A tyrosine on a β-strand, beside the hydrophobic side chains of neighboring helices, marks this site on a bacterial RelE/StbE family toxin, a type II toxin-antitoxin mRNA interferase. Our binder is a nanobody, numbered sequentially along its chain. All complexes are models, and every binding outcome is a prediction drawn from them.

Target: MNKDQQKVDYSKTFDKQLRKSPLKIKIAFRRRLELFLQNSFHPILNNHPLSGKLAGYRSINITGDWRAIYSKANNTKGDTLIVFEMIGTHSQLYKN

Starting nanobody: EVQLVESGGGLVQAGGSLRLSCVASGINFERSFLAWYRQPPGNERDWVATIIYDDTDYADSVKGRFTVSRDNAKNTLYLQMNSLEPEDTATYYCWDLLNNIWGQGTLVTVSS

Co-folded model of the target and the binder:
Amino acid sequence: MNKDQQKVDYSKTFDKQLRKSPLKIKIAFRRRLELFLQNSFHPILNNHPLSGKLAGYRSINITGDWRAIYSKANNTKGDTLIVFEMIGTHSQLYKN
Amino acid sequence: EVQLVESGGGLVQAGGSLRLSCVASGINFERSFLAWYRQPPGNERDWVATIIYDDTDYADSVKGRFTVSRDNAKNTLYLQMNSLEPEDTATYYCWDLLNNIWGQGTLVTVSS
């Protein structure tokens, strides 16, 4: 399994949110994505499943109170598909 | 199928300049998170520069000397390298973070 090709994409919602974010958040996300690709459970990421209305998604820490929310699925070939769905501060992601 | 092809490497004297190109195919280039890395002989790959949308970031060792840019119409990522030093000798790679795909690399040798 060690070299199953991880495939990473991002939603239109994520793209819009990242484009609007401060430059330091764009840079931080890239650095966290690099780390994620090396070891998705690196402790700094605080990678954990979500519950409630976000059940089925996972969260990683970006910097400060910013988080990226992603989904994970395996295709029929065993490849892992990662889709970043949202990025924002804790309050932005969890209001309502 | 995603492909990244670097070019523009070669032998150059210290103080000289080179421009590297990375031509991408099979990706949505405008949405891609692209970066330059380099691998000095016998060493690990080191990050050099990144471009996300129109924002750029650089390793401290190359700030002020290297400039990353892209031409979306040509699906090409560039690295302009000025004031080259022997320590810049390395194979230079471009990387598409979303697809986790690397190019084959282009060798830059900076002689004193």
């Amino acid at each position: 399994m060690n070299k199953d090709q991880q495939k990473v994409d991002y939603s239109k919602t994520f793209d819009k949110q990242l484009r609007k974010s401060p430059l330091k958040i764009k840079i931080a996300f890239r650095r966290r994505l690099e780390l994620f690709l090396q070891n998705s459970f690196h402790p700094i990421l605080n990678n954990h499943p979500l519950s409630g209305k976000l059940a089925g998604y996972r969260s990683i820490n970006i910097t400060g109170d910013w988080r990226a929310i992603y989904s994970k699925a395996n295709n029929t070939k065993g490849d892992t598909l990662i889709v970043f769905e949202m990025i924002g501060t804790h309050s932005q992601l969890y209001k309502n | 199928e995603v492909q990244l092809v670097e070019s523009g490497g070669g032998l150059v004297q210290a103080g000289g300049s080179l421009r590297l190109s990375c031509v991408a195919s099979g990706i949505n280039f405008e949405r891609s998170f692209l970066a330059w890395y380099r691998q000095p002989p016998g060493n690990e790959r080191d990050w050099v520069a990144t471009i996300i949308y129109d924002d750029t970031d650089y390793a401290d060792s190359v700030k002020g000397r290297f400039t990353v840019s892209r031409d979306n119409a040509k699906n090409t990522l560039y690295l302009q390298m000025n004031s080259l030093e022997p320590e810049d000798t390395a194979t230079y790679y471009c990387w598409d973070l979303l697809n986790n795909i690397w190019g084959q690399g282009t060798l830059v040798t900076v002689s004193s």

Each mutant is compared with the parent sequence, the best design so far. Substitutions are always in the binder, and the residues they contact belong to the target.

We begin with Glu30→Ala and Arg31→Ile in CDR1 and Leu97→Ile in CDR3. Glu30 grazes target Arg19, Arg31 pairs with Asp9 and hydrogen-bonds to Tyr10, and Leu97 rests on Arg30 and Leu33. Predicted binding falls. No reliable pose emerges, but isoleucine cannot make arginine's salt bridge, a plausible cost.

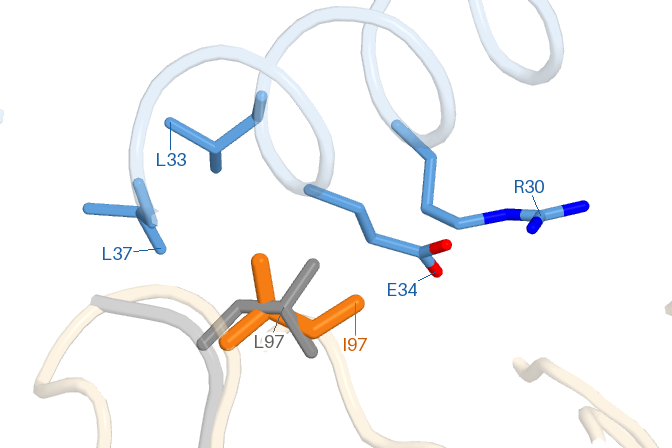
Leu97→Ile near target Arg30 and Leu33, with the old side chain gray, the new one orange and target residues blue. Here and below, any dashes link polar atoms that lie close in one sampled model; only those that persist from model to model count as bonds in the text.

Next, Glu30→Leu and Leu97→Gly accompany Asp55→Leu in CDR2, where the aspartate touches target Leu23 and forms a salt bridge with Lys26. The computed verdict is strongly detrimental. The pose is uncertain, though glycine's lack of a side chain may leave target Leu33 uncovered.

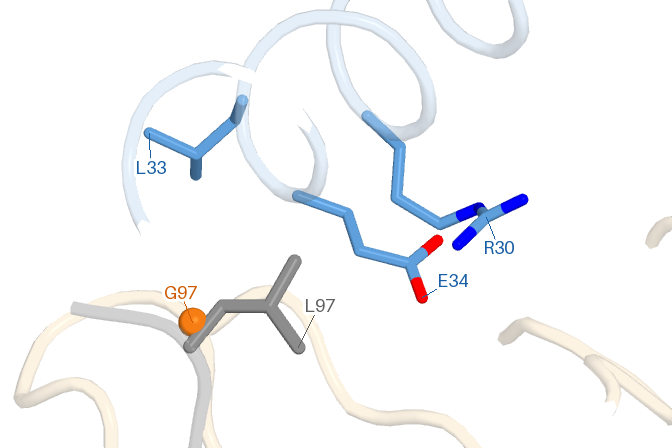
Leu97→Gly near target Arg30, Leu33 and Glu34.

Consider Asp57→Gly, Leu98→Pro and Asn100→Leu. Asp57 in CDR2 contacts target Ile27 and pairs with target Arg31; in CDR3, Leu98 lies against Tyr10 and Asn100 brushes Gln6. Modeled recognition is poorer, with no dependable pose. Glycine forfeits a charge and proline constrains the backbone, so either could contribute.

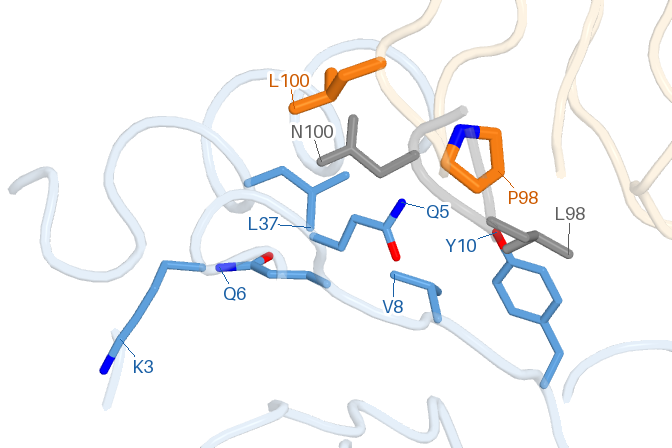
Leu98→Pro and Asn100→Leu near target Gln6, Val8 and Tyr10.

Thr50→Asn replaces a CDR2 hydrogen-bond partner of target Arg30, while Asn100→Asp puts a charge near Gln6. The pair is predicted to reduce affinity. Without a trustworthy pose, the cause stays open.

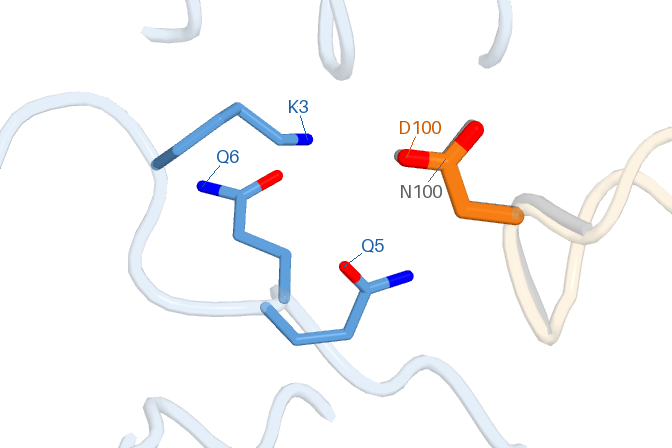
Asn100→Asp, overlaid on the parent's pose, near target Lys3, Gln5 and Gln6.

Now take Phe33→Trp, Tyr53→Phe and Asp55→Phe. Phe33 in CDR1 meets target Tyr10, Leu18 and Phe29. Tyr53 in CDR2 hydrogen-bonds to Asp15 and touches Leu18, Arg19 and Lys26, while Asp55 pairs with Lys26. In silico, affinity improves greatly, and this mutant becomes the parent sequence.

Trp33 contacts target Tyr10, Phe14, Phe29 and Leu33; Phe53 meets Tyr10, Asp15 and Arg19; and Phe55 covers Leu23, Lys26 and Ile27. Binder Asp57 switches its salt bridge to target Arg30, which loses its hydrogen bond to Thr50. Burying more nonpolar surface probably outweighs the lost polar bonds, although we cannot divide the credit.

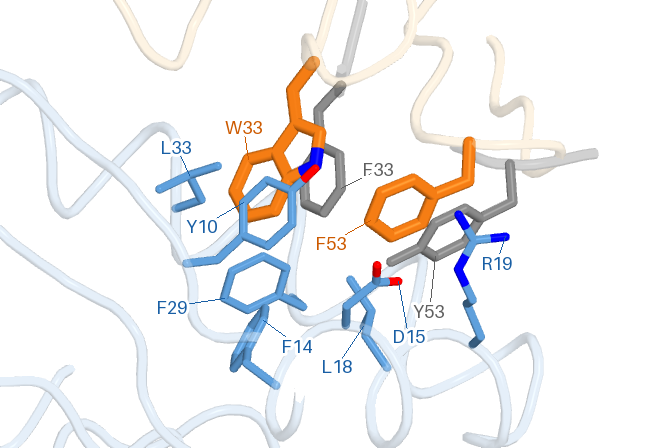
Tyr53→Phe and Phe33→Trp among target Tyr10, Phe14, Asp15 and Phe29.

Leu98→Val comes with Asn100→Arg. Leu98 now sits against target Val8 and Tyr10, with a backbone hydrogen bond to Val8, while Asn100 skims Gln6. The prediction is a large loss of binding, and the pose is unresolved. Valine may be too short, or arginine unwelcome near the strand's lysines.

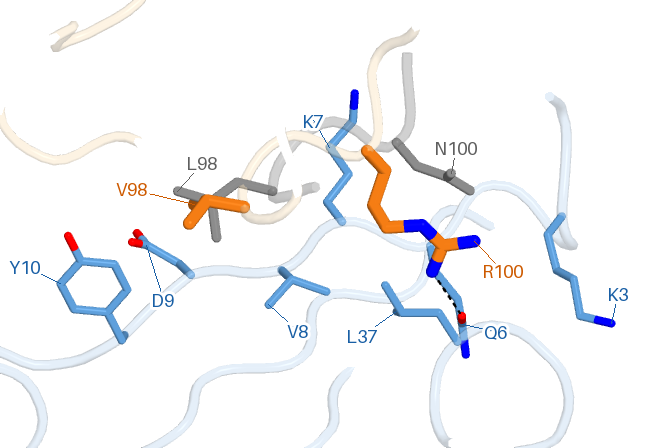
Leu98→Val and Asn100→Arg near target Lys3, Lys7, Val8 and Tyr10.

Leu97→Ile returns, this time with Asn99→Gln in CDR3. Leu97 contacts target Leu33, and Asn99 lightly touches Gln6 and Lys7. The modeled effect is strongly beneficial, so both substitutions are kept.

Gln99 makes a backbone hydrogen bond to target Lys7, while Ile97 only grazes Asn2, Val8, Leu33 and Leu37. Binder Phe53 picks up Leu18, and framework Tyr37 loses its bond to Glu34. CDR3 may sit better along the strand, but these modest changes hardly explain so large a gain. Note that Leu97→Ile has now appeared in both a loss and a gain: a combined result cannot judge one substitution.

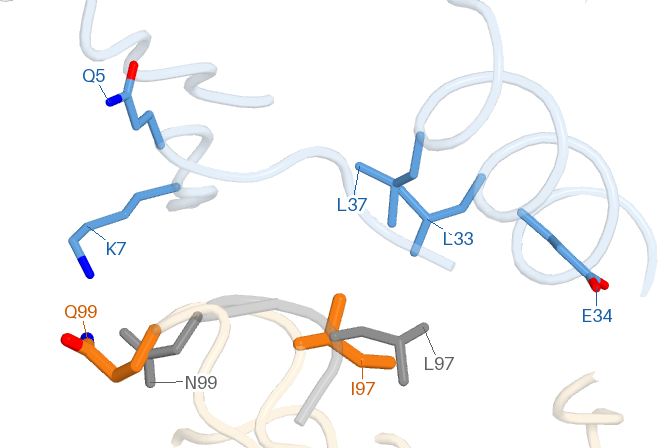
Leu97→Ile and Asn99→Gln near target Lys7, Leu33 and Leu37.

We turn to Ile52→Met and Asn100→Leu. Ile52 in CDR2 has no stable partner, while Asn100 now touches target Asn2 and hydrogen-bonds to the backbone of Lys3 and Gln6. Predicted recognition is better, and both enter the parent sequence.

Met52 just reaches target Phe29 and Arg30. Leu100 lies against Gln6 and Leu37, the latter no longer touching binder Trp95, and Ile97 settles onto Leu33. Leucine's nonpolar contact with Leu37 plausibly repays the lost hydrogen bonds.

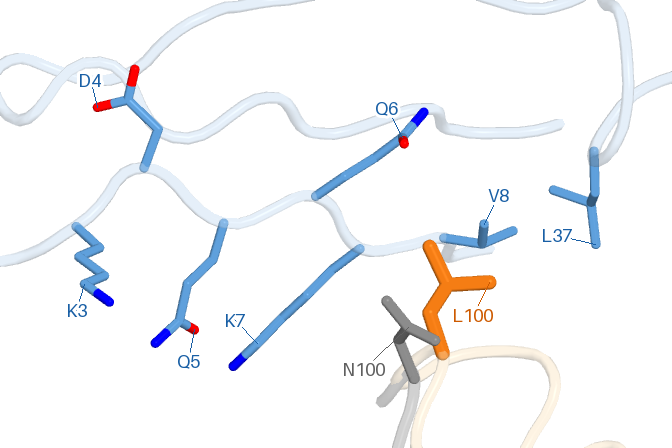
Asn100→Leu near target Lys3, Gln6 and Leu37.

Phe55→Ala, Ile97→Asn and Leu100→Ile alter the residues covering, respectively, target Leu23, Lys26 and Ile27; Leu33; and Gln6 and Leu37. The set is computed to be sharply affinity-reducing. No convincing pose results, but small alanine and polar asparagine probably sacrifice hydrophobic contact.

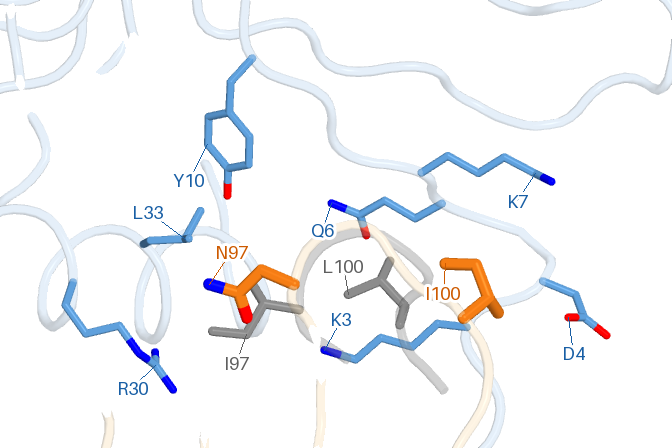
Leu100→Ile and Ile97→Asn near target Gln6, Arg30 and Leu33.

Trp33→Phe, Phe53→Trp and Phe55→Val redistribute bulk. Trp33 now reaches target Phe84 as well as Tyr10, Phe14, Phe29 and Leu33; Phe53 covers Leu18, Arg19 and Lys26; and Phe55 spans Leu23, Lys26 and Ile27. Modeled affinity declines steeply.

Phe33 retains only Tyr10, Trp53 loses Lys26, and Val55 loses Ile27. Extra bulk at 53 apparently cannot make up for smaller side chains at 33 and 55.

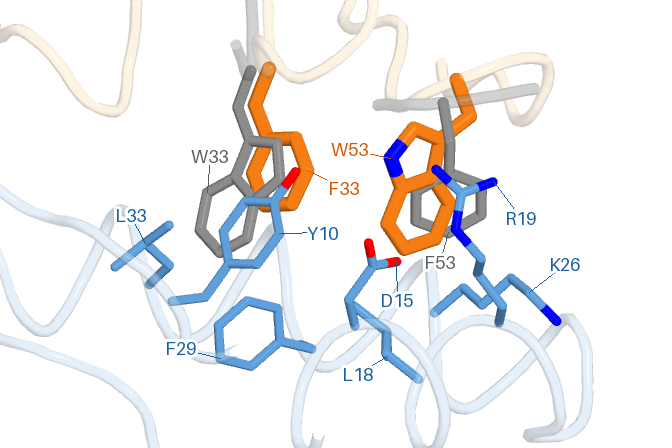
Trp33→Phe and Phe53→Trp near target Tyr10, Leu18, Arg19 and Phe29.

Trp33→Ile changes the residue in that aromatic cluster, and Gln99→Glu charges one now only brushing target Gln6 and Lys7. Binding is predicted to drop far below the parent's. The pose is unreliable, but isoleucine is probably too small to span the cluster.

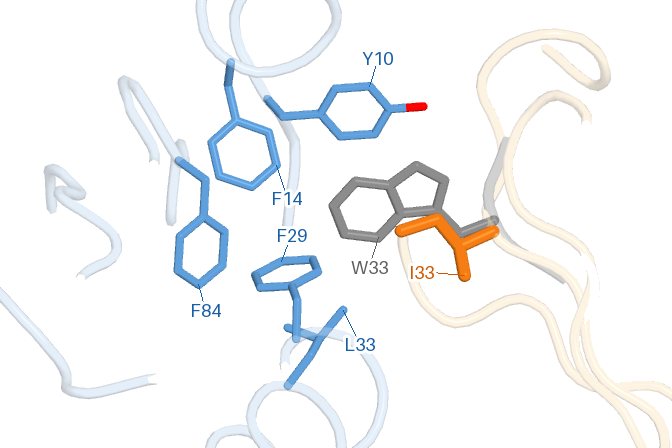
Trp33→Ile among target Tyr10, Phe14, Phe29 and Phe84.

Trp33→Tyr offers the cluster a different ring, while Leu100→Asp replaces the partner of target Gln6 and Leu37. The computed verdict is heavily detrimental, with no settled pose. Both substitutions bring polar groups to largely nonpolar contacts, which may be costly.

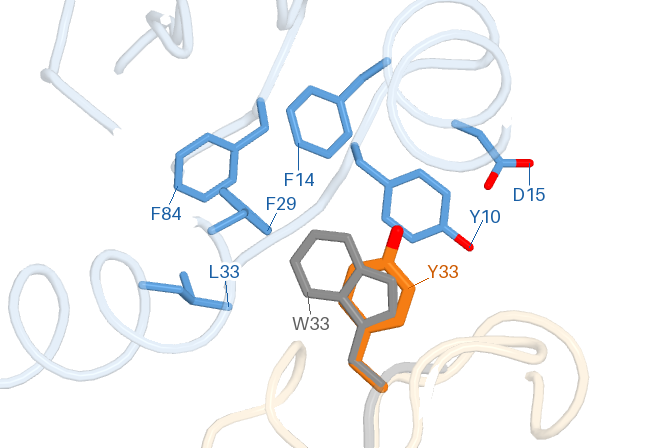
Trp33→Tyr, overlaid on the parent's pose, near target Tyr10, Phe14 and Phe29.

Trp33→Tyr is then paired with Phe55→Trp, enlarging the ring over target Leu23, Lys26 and Ile27. Predicted recognition is much poorer, and the pose again uncertain. The recurring loss of Trp33 is suspect, though never tested alone.

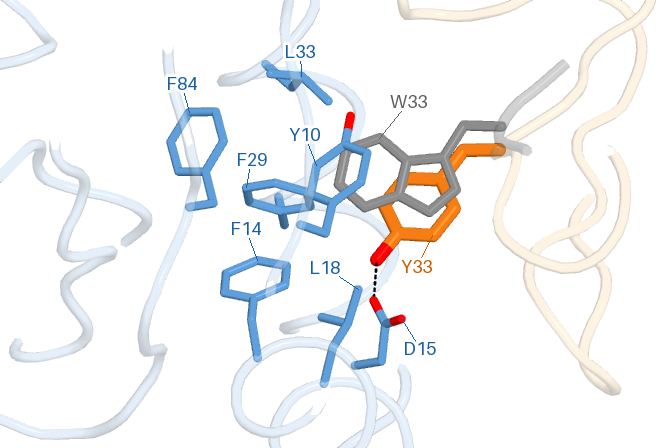
Trp33→Tyr near target Tyr10, Phe14, Leu33 and Phe84.

Consider Phe53→Leu, Asp57→Gly and Leu100→Lys. Phe53 covers target Leu18, Arg19 and Lys26; Asp57 touches Ile27 and pairs with Arg30; and Leu100 meets Gln6 and Leu37. The model marks these as strongly affinity-reducing. No credible pose shows why, though a ring, a salt bridge and a hydrophobic side chain all go at once.

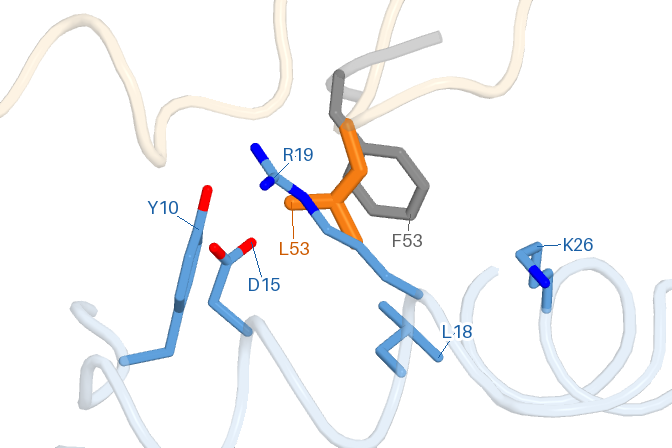
Phe53→Leu near target Leu18, Arg19 and Lys26.

Phe55→Val and Leu100→Asn alter the contacts around target Leu23 and Ile27 and around Gln6 and Leu37. In silico, affinity falls substantially.

Val55 keeps only Lys26, and Asn100 hydrogen-bonds to the Gln6 backbone but leaves Leu37. Binder Trp33 loses Phe84, and Ile97 loses Leu33. Gains elsewhere, including a salt bridge from binder Asp54 to Lys26, seem insufficient to replace this packing.

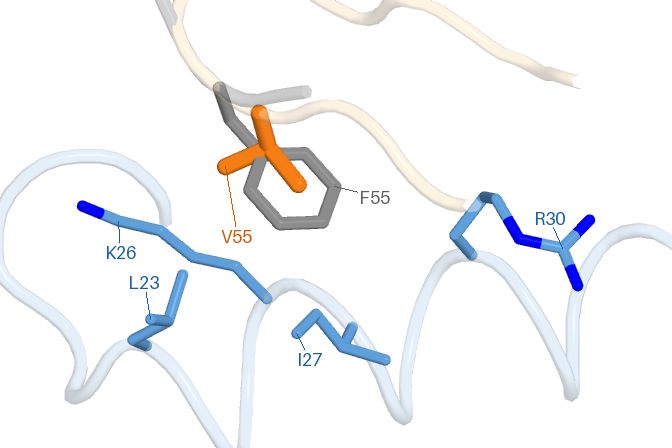
Phe55→Val near target Leu23, Lys26 and Ile27.

Phe53→Tyr adds a hydroxyl to the ring over target Leu18, Arg19 and Lys26, and Gln99→Asn shortens the side chain near Gln6 and Lys7. The result is a predicted loss of binding.

Tyr53 leaves those helical partners to touch and hydrogen-bond with Tyr10, while Asn99 keeps the same faint contacts. Reduced coverage of the helices is a possible cause.

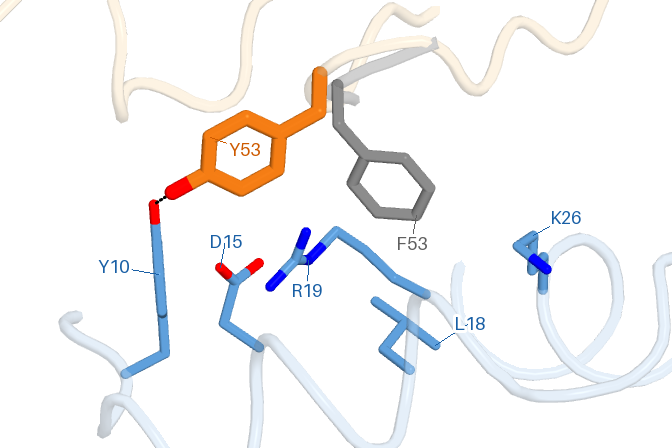
Phe53→Tyr near target Tyr10, Leu18 and Arg19.

Phe53→Tyr, Phe55→Asp and Leu100→Asn restore starting residues opposite target Leu18, Leu23 and Leu37, respectively. The modeled effect is severely detrimental.

Tyr53 hydrogen-bonds to Asp15 but loses Leu18, Asp55 pairs with Lys26 but loses Ile27, and Asn100 still touches Leu37. The pose shifts, costing binder Arg31 and Trp33 their packing against Tyr10. Again, polar bonds appear a poor exchange for nonpolar contact.

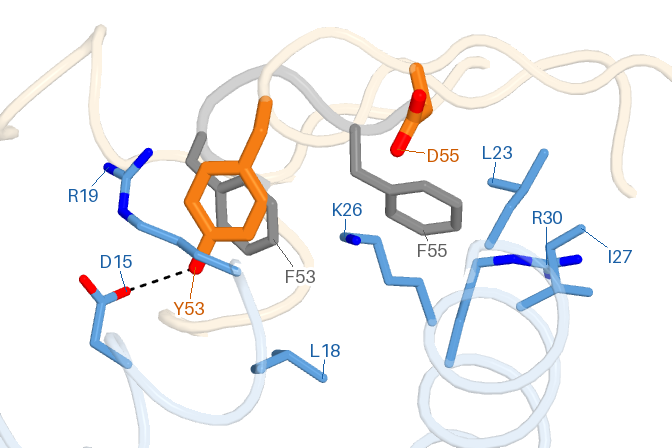
Phe53→Tyr and Phe55→Asp near target Asp15, Leu18, Lys26 and Ile27.

The best design therefore carries Phe33→Trp, Ile52→Met, Tyr53→Phe, Asp55→Phe, Leu97→Ile, Asn99→Gln and Asn100→Leu. It is predicted to bind far better than the start, with a confidently modeled interface.

Final nanobody: EVQLVESGGGLVQAGGSLRLSCVASGINFERSWLAWYRQPPGNERDWVATIMFDFTDYADSVKGRFTVSRDNAKNTLYLQMNSLEPEDTATYYCWDILQLIWGQGTLVTVSS

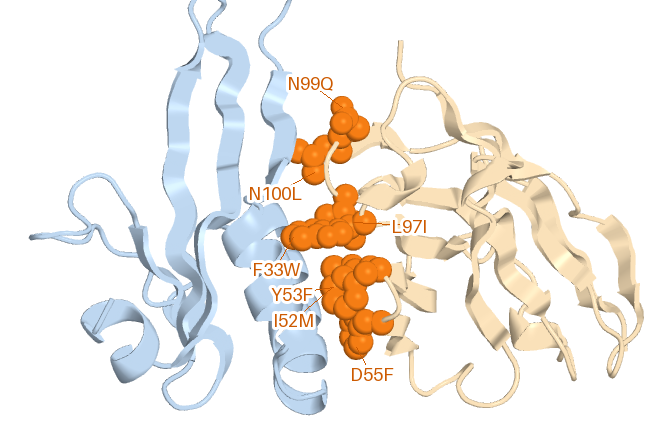
The final complex, with target pale blue, binder pale orange and side chains that differ from the start as orange spheres.

What does this target want? The predictions favor broad hydrophobic coverage: tryptophan at binder position 33 for the cluster around target Tyr10, Phe14 and Phe29, phenylalanine at 53 over Leu18 and Arg19, and phenylalanine at 55 over Leu23 and Ile27. In CDR3, they favor aliphatic residues, with Ile97 on Leu33, Leu98 along Val8 and Tyr10, and Leu100 on Leu37. Gln99 and Met52 accompany gains but make only light contact.

The favored designs also keep binder Arg31 paired with target Asp9 and bonded to Tyr10, and binder Asp57 paired with target Arg30, against which Trp47 and Thr50 rest. Although no substitution is tested alone, the predictions argue against shrinking 33 or 55, removing those charges, or placing polar side chains at 53, 55, 97 and 100, even when they offer a new hydrogen bond or salt bridge.